# Pairing a minibinder with a strand of N-acetyltransferase 9

An exposed β-strand poses several chemical problems at once. Its backbone needs hydrogen-bond partners, while its side chains point alternately to opposite faces. At this site on N-acetyltransferase 9 from Smittium culicis, one face is hydrophobic and lies beside a helix, and the other mixes acidic and polar groups with a tyrosine ring.

Target sequence: MIGDVNLYINDDYNPKRAEIEVMIADNKFRGQGIAQEALELMMKFSVTKIGITTFYGRILEKNAASIGLFKKLGFIQTERSEFFKQVTLELQLDDDNVEEYKNAYNLVKVQNYA

Starting minibinder, 84 residues: MKTAKEFKNARVEILIFPSIDEFLDWLRDRGVSERKLERFRRALERGQKVIFFALSEDPLVLEIARKGGRVKVLEIRSAYNVFQ

In the starting model, the binder's second strand paired with the target's first, with backbone hydrogen bonds from binder K49, I51, F53 and L55 to the stretch between target I2 and I9. The binder's third helix lay over the polar face, near target D4, N6, Y8, E19 and E21.

All structures here were computed, and every effect on binding comes from a calculation on the modelled interface, with nothing measured. A script chose the substitutions, and each step was made on, and compared with, the best design so far.

## The first helix and the sites along the paired strand

Step 1, F7→W, was predicted to strengthen binding. F7, in the binder's first helix, had only grazed target K109, and the tryptophan made no consistent contact with the target. Binder F53 also lost touch with target L41. These contacts do not explain the gain, but W7 was carried forward.

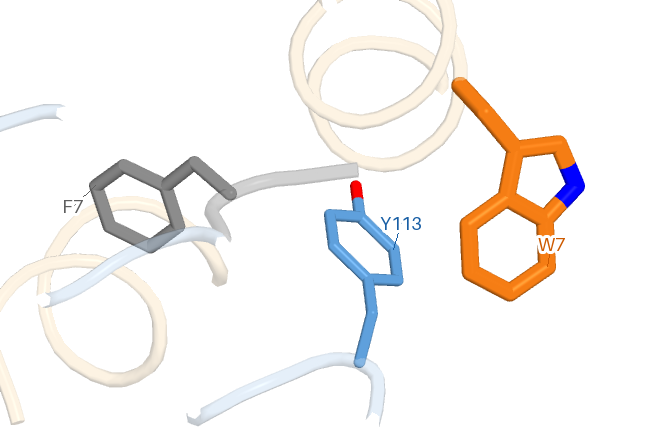
F7→W near target Y113, with the old binder laid onto the new pose; in the close-ups the old side chain is gray, the new one orange and the target's residues blue. These views use one predicted model apiece and draw its polar contacts as dashes; the text goes by what most predictions agree on, which may be fewer bonds.

With F53→L in step 2, predicted binding was weaker. On the binder's paired strand, the phenylalanine had rested against target V5 and M42. Leucine kept the backbone bond to V5 and the contact with M42, but lost the packing against V5. The smaller side chain may have filled this hydrophobic patch less well in this design, and F53 stayed.

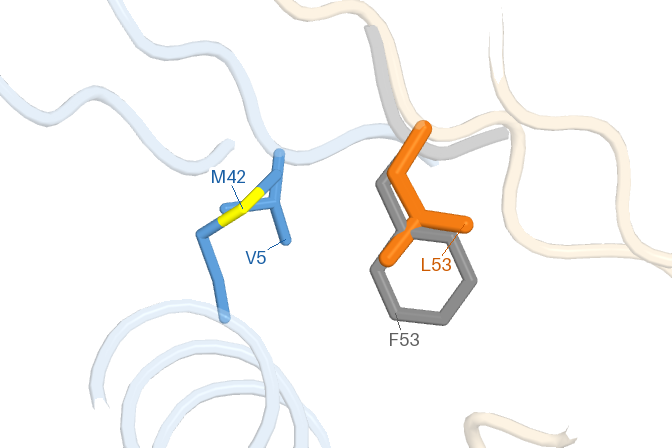
F53→L with target V5 and M42.

Step 3, K5→R, left predicted binding about the same. Neither side chain at this position in the binder's first helix engaged the target, and the exchange preserved the positive charge. The substitution was not adopted.

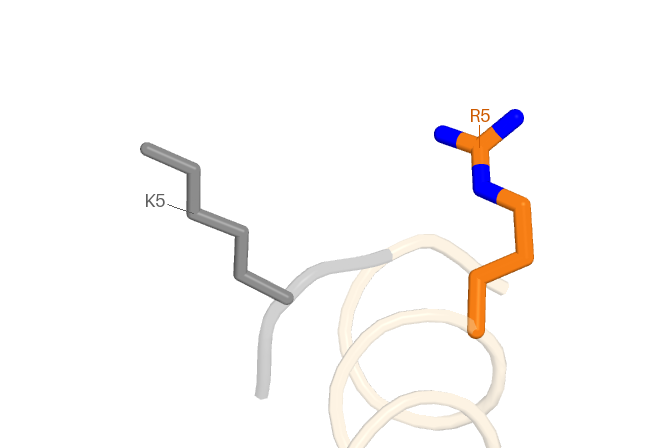
K5→R, with the old binder laid onto the new pose and no target residue close enough to be drawn.

Predicted binding was much weaker after step 4, K5→E/Q48→N. Binder position 5 remained out of contact. In the loop before the paired strand, binder Q48 had hydrogen-bonded to target N10, whereas the shorter asparagine lay against I9 and N10 without that bond. The binder moved, and although its F53 regained target L41, its K49 lost the salt bridge to target D11. The lost polar contacts are a plausible cause, but the charge reversal at position 5 could also have mattered. Both substitutions were dropped.

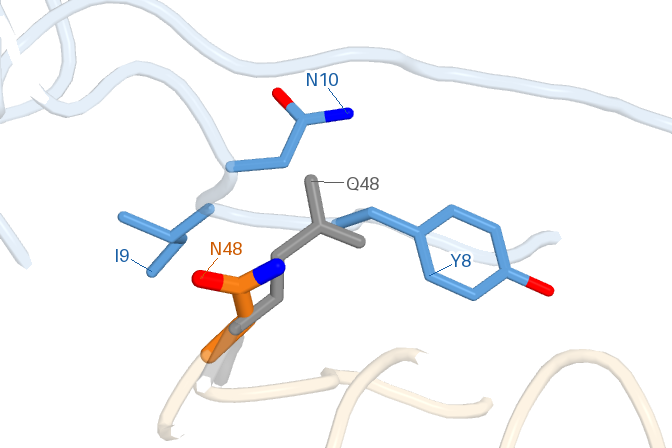
Q48→N with target Y8, I9 and N10.

In step 5, F40→M/A43→L was predicted to weaken binding greatly. Both positions lie in the binder's third helix, where F40 had covered target N6 and Y8, and A43 had sat against Y8. The variant could not be placed reliably on the target, so it had no new contacts to read. Losing the flat ring or crowding Y8 with leucine could each be responsible, and the pair was discarded.

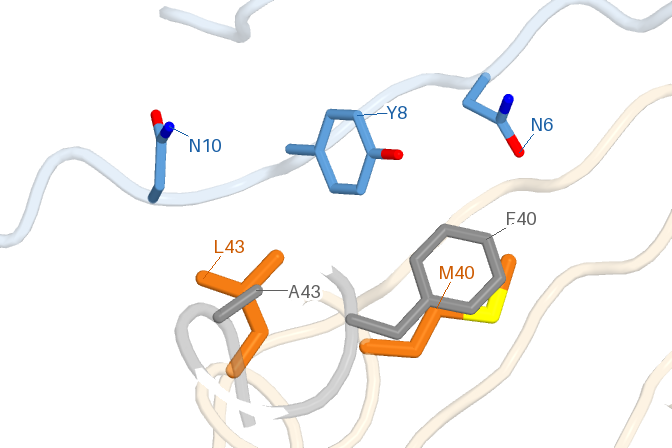
F40→M/A43→L with target N6, Y8 and N10.

K36→S, in step 6, also made predicted binding much weaker. From the same helix, binder K36 had formed salt bridges with target D4 and E21. The serine variant gave no trustworthy binding arrangement. Serine has neither the charge nor the reach of lysine, which suggests that these acids need a long, positive partner. K36 was retained.

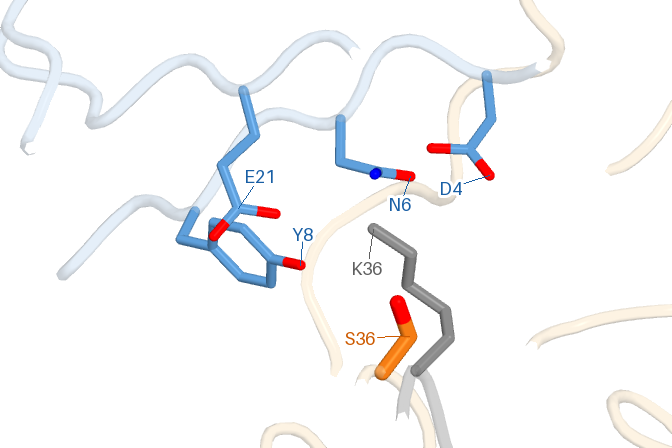
K36→S with target D4, N6, Y8 and E21, the variant laid onto the earlier design's pose.

Step 7 introduced I51→F, and predicted binding weakened sharply. In the middle of the paired strand, binder I51 had bonded to the backbone of target L7 and nestled among the side chains of L7, M42 and I50. With phenylalanine, the binder's placement was too uncertain to interpret. A rigid ring may fit poorly in a space that suits a branched aliphatic group, and the isoleucine remained.

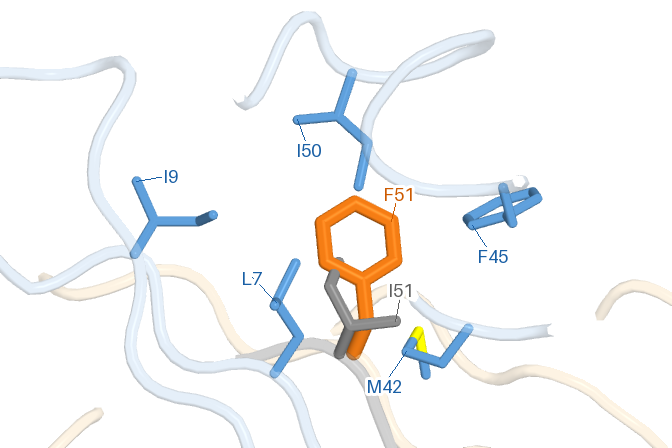
I51→F with target L7, I9, M42, F45 and I50.

## The rim and the acidic patches

Step 8, N81→S, was predicted to weaken binding. N81, in a loop near the binder's C-terminus, had made a hydrogen bond involving backbone atoms with target N112. Serine made no lasting contact, and the binder settled in a different position. Losing this peripheral bond may account for the result, and N81 was kept.

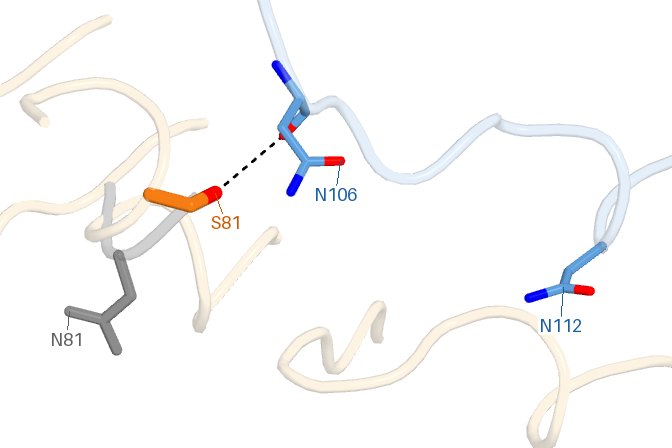
N81→S with target N106 and N112.

Predicted binding was stronger with K49→R/F53→L in step 9. At the start of the binder's paired strand, arginine did what lysine had done: it bonded to the backbone of target I9, lay against that residue and formed a salt bridge with D11. Binder L53 kept the backbone bond to target V5 but lost the phenylalanine's packing against V5 and M42.

Since F53→L alone had been unfavorable on the same design, the arginine is the likelier source of the gain, perhaps because its broad guanidinium group suits D11. It was never tried alone, however, and the substitutions may depend on each other. Both were carried forward, joining W7.

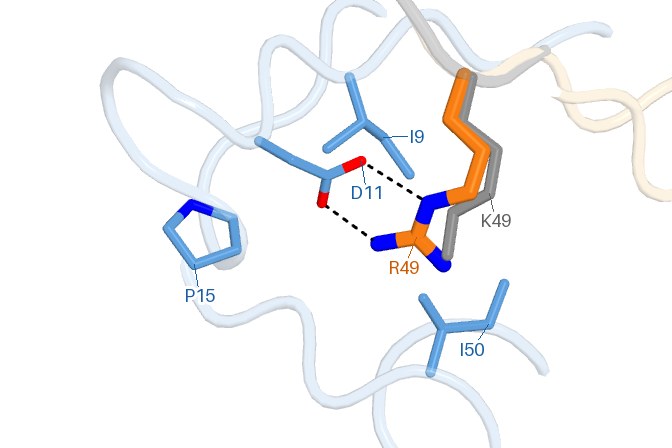
K49→R with target I9, D11, P15 and I50.

In step 10, R39→L made predicted binding far weaker. R39, in the binder's third helix, had lain against target Y8 and formed a salt bridge with E19. Leucine only brushed Y8 and E21. Elsewhere, binder Y80 reached target L41 and binder Q48 lost target I9. Arginine can both cover a ring and pair with an acid, and leucine apparently replaced neither role. R39 stayed.

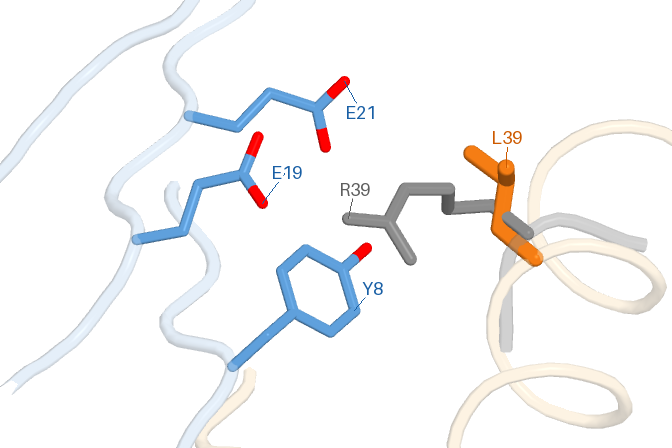
R39→L with target Y8, E19 and E21.

Step 11, R39→K/Q48→N, was predicted to weaken binding severely. The lysine still lay against target Y8, but it contacted E21 and formed its salt bridge there, leaving E19. Binder N48 touched target I9 and N10, just as Q48 did in the best design so far, and binder K36 gained contact with target N6. A positive charge at position 39 may be insufficient unless it reaches E19. However, Q48→N was also present in step 4, so the loss cannot be assigned to the lysine. Neither substitution was kept.

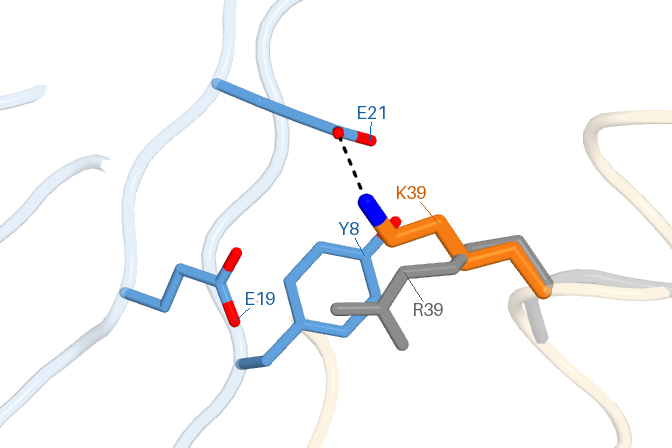
R39→K with target Y8, E19 and E21.

## The paired strand and the helix beside it

L55→I, in step 12, had little effect on predicted binding. At the far end of the binder's paired strand, both isomers bonded to the backbone of target I2 and G3 and fitted against I2, G3, D4 and A38. The binder shifted, and its K36 touched target N6. The site seemed to accept either branching pattern, and L55 remained in place.

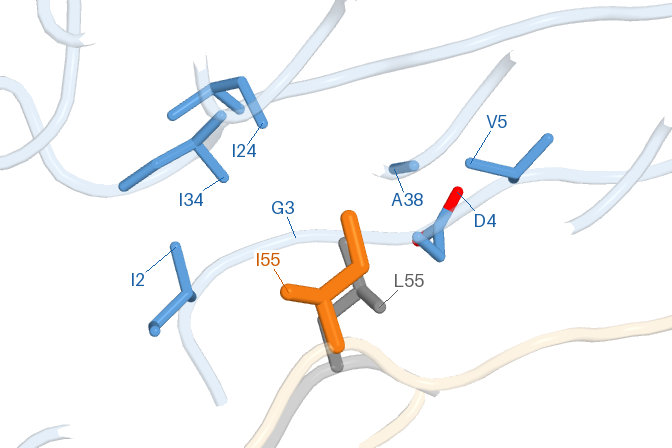
L55→I with target I2, G3, D4, A38 and neighboring residues.

Step 13 combined R39→F/L55→I, and predicted binding was much weaker. Binder I55 preserved the leucine's contacts, but F39 had no salt bridge to target E19 and only skimmed Y8 and E21. As the binder moved, its F40 came away from target N6 and Y8, and its I51 from target I50. Because L55→I alone had made little difference, the evidence points to the loss of arginine, for which an aromatic ring seemed a poor substitute. The pair was set aside.

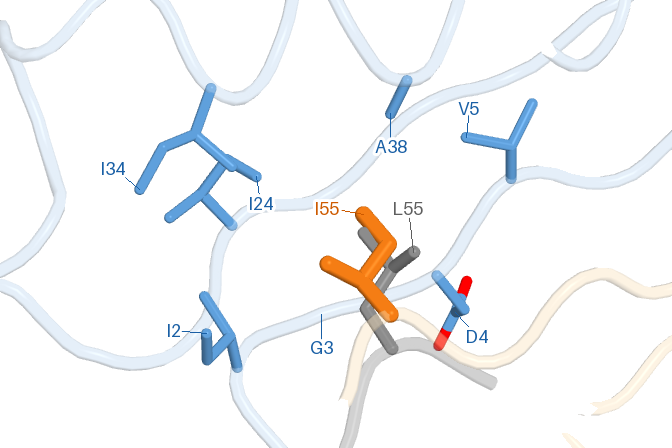
L55→I with target I2, G3, D4, I34, A38 and neighboring residues.

Step 14 applied I51→F to the design now carrying R49 and L53, and it was again predicted to weaken binding greatly. This time the contacts could be read. The ring kept the backbone bond and packing with target L7, still touched I50, and reached I9 and F45, but it lost M42. Binder K36 also met target N6. As in step 7, a mismatch in shape is a reasonable inference, since reaching new hydrophobic neighbors did not compensate. I51 was retained.

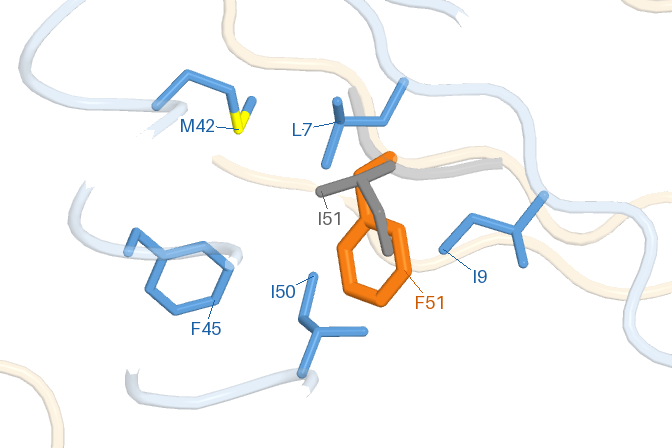
I51→F with target L7, I9, M42, F45 and I50.

With W7→F/R49→S in step 15, predicted binding weakened markedly. Binder position 7 stayed clear of the target with either ring. S49 preserved the backbone bond to target I9 but lost the packing against it, and a hydrogen bond to D11 replaced the salt bridge. Binder K36 again touched target N6. A short, neutral side chain probably served I9 and D11 less well, but this step also undid the favorable substitution of step 1, so both may have contributed. W7 and R49 stayed.

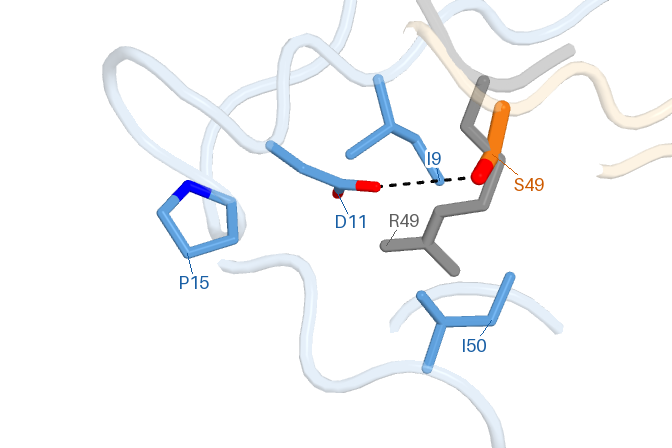
R49→S with target I9, D11, P15 and I50.

Step 16, F52→L, was predicted to weaken binding by a wide margin. This position on the binder's paired strand points toward the polar face, and both side chains lay against target D4. The binder shifted, but its contacts did not explain so large a loss. The ring may have helped to hold the binder's own structure in a suitable shape. F52 was kept.

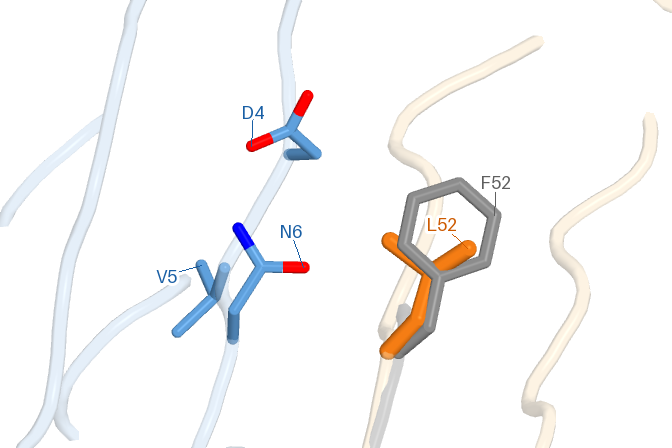
F52→L with target D4, V5 and N6.

Predicted binding was likewise far weaker for F52→L/L55→I in step 17. Binder L52 still touched target D4, and I55 reproduced the leucine's contacts with target I2, G3, D4 and A38. Taken with steps 12 and 16, this implicated the leucine at position 52, whose cost I55 did not offset. Both substitutions were dropped.

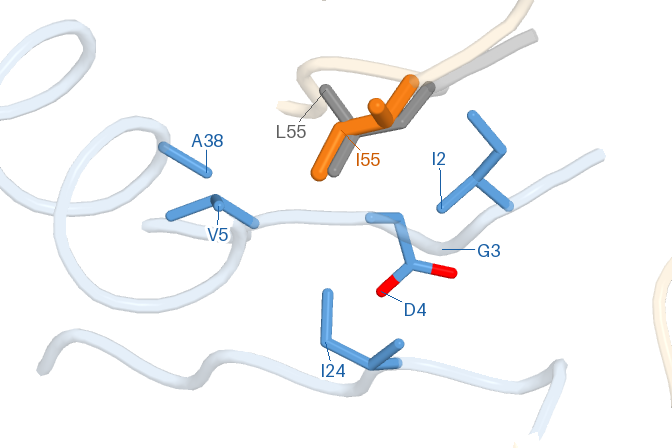
L55→I with target I2, G3, D4, V5, I24 and A38.

In step 18, R39→V led to much weaker predicted binding. The valine maintained contact with target Y8 but could not form the salt bridge to E19. The binder moved, and its Q48 lost target I9. Touching the tyrosine was apparently not enough: every replacement tried at binder position 39 had lost the link to E19. The arginine remained.

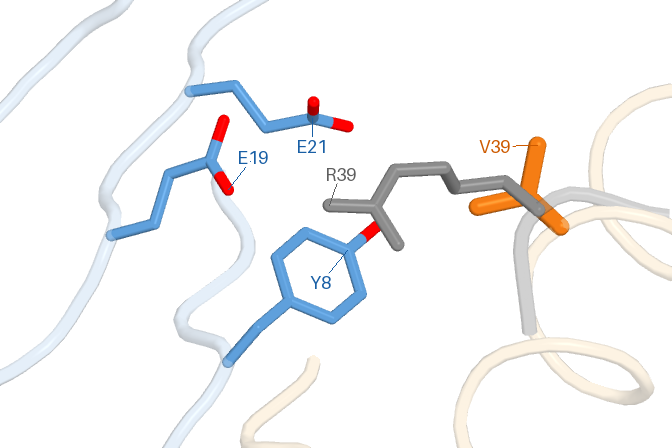
R39→V with target Y8, E19 and E21.

Step 19, F52→Y/V61→I, was predicted to strengthen binding. Binder Y52 preserved an aromatic ring against target D4, with no new hydrogen bond to the target evident. In the binder's third strand, V61 had made no sustained contact, whereas the longer isoleucine reached target F45. Binder I51 lost target I50, and binder K36 gained target N6, a contact also seen in variants that fared worse. The added hydrophobic contact with F45 is a plausible benefit, but neither substitution was tested alone. Both were kept.

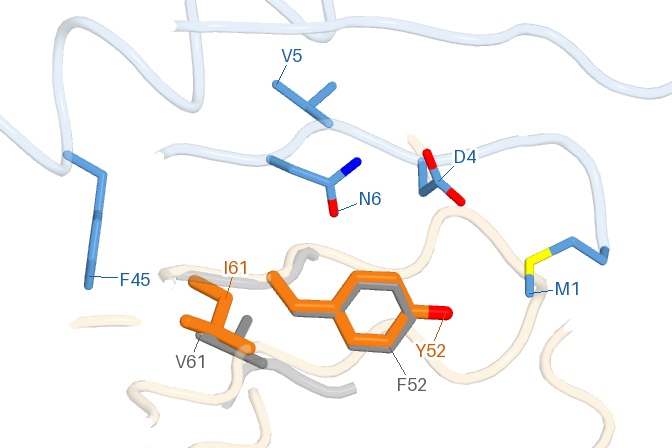
F52→Y/V61→I with target M1, D4, V5, N6 and F45.

## The whole interface

The design from step 19 was the best overall. It carried F7→W/K49→R/F52→Y/F53→L/V61→I, its interface was modelled with confidence, and its predicted binding was much stronger than that of the starting design.

Final sequence: MKTAKEWKNARVEILIFPSIDEFLDWLRDRGVSERKLERFRRALERGQRVIYLALSEDPLILEIARKGGRVKVLEIRSAYNVFQ

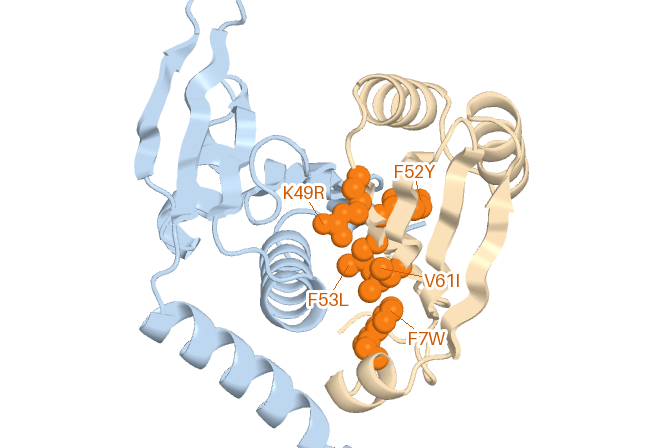
The final complex, with the target pale blue, the binder pale orange and the side chains that differ from the start shown as orange spheres.

The predictions favor a binder whose positions 49, 51, 53 and 55 pair with the target's backbone from I9 to I2. On the hydrophobic face, they favor isoleucine at binder position 51, against target L7, I9 and M42. Position 55 accepted leucine or isoleucine. Leucine at 53 finally lay against target V5, L41 and M42, but had been favorable only when introduced with R49. Binder I61 and I76 covered target F45, and binder F83 met target I2, I34 and A38, although positions 76 and 83 were never varied.

On the polar side, the predictions favor long, positive side chains on the binder: K36 for target D4, R39 for E19 and E21, and R49 for D11. They also favor an aromatic ring at binder position 52, beside target D4, and tryptophan at 7, whose benefit remained unexplained. Binder N81 appears worth keeping, as do F40 and A43 over target Y8 and Q48 beside target N10, though those three were changed only in paired substitutions.

The predictions argue against trading the binder's basic residues at the interface for short or hydrophobic ones, against phenylalanine at 51, and against leucine at 52. At those two strand positions, side-chain shape appeared to matter even when contact with the target was preserved.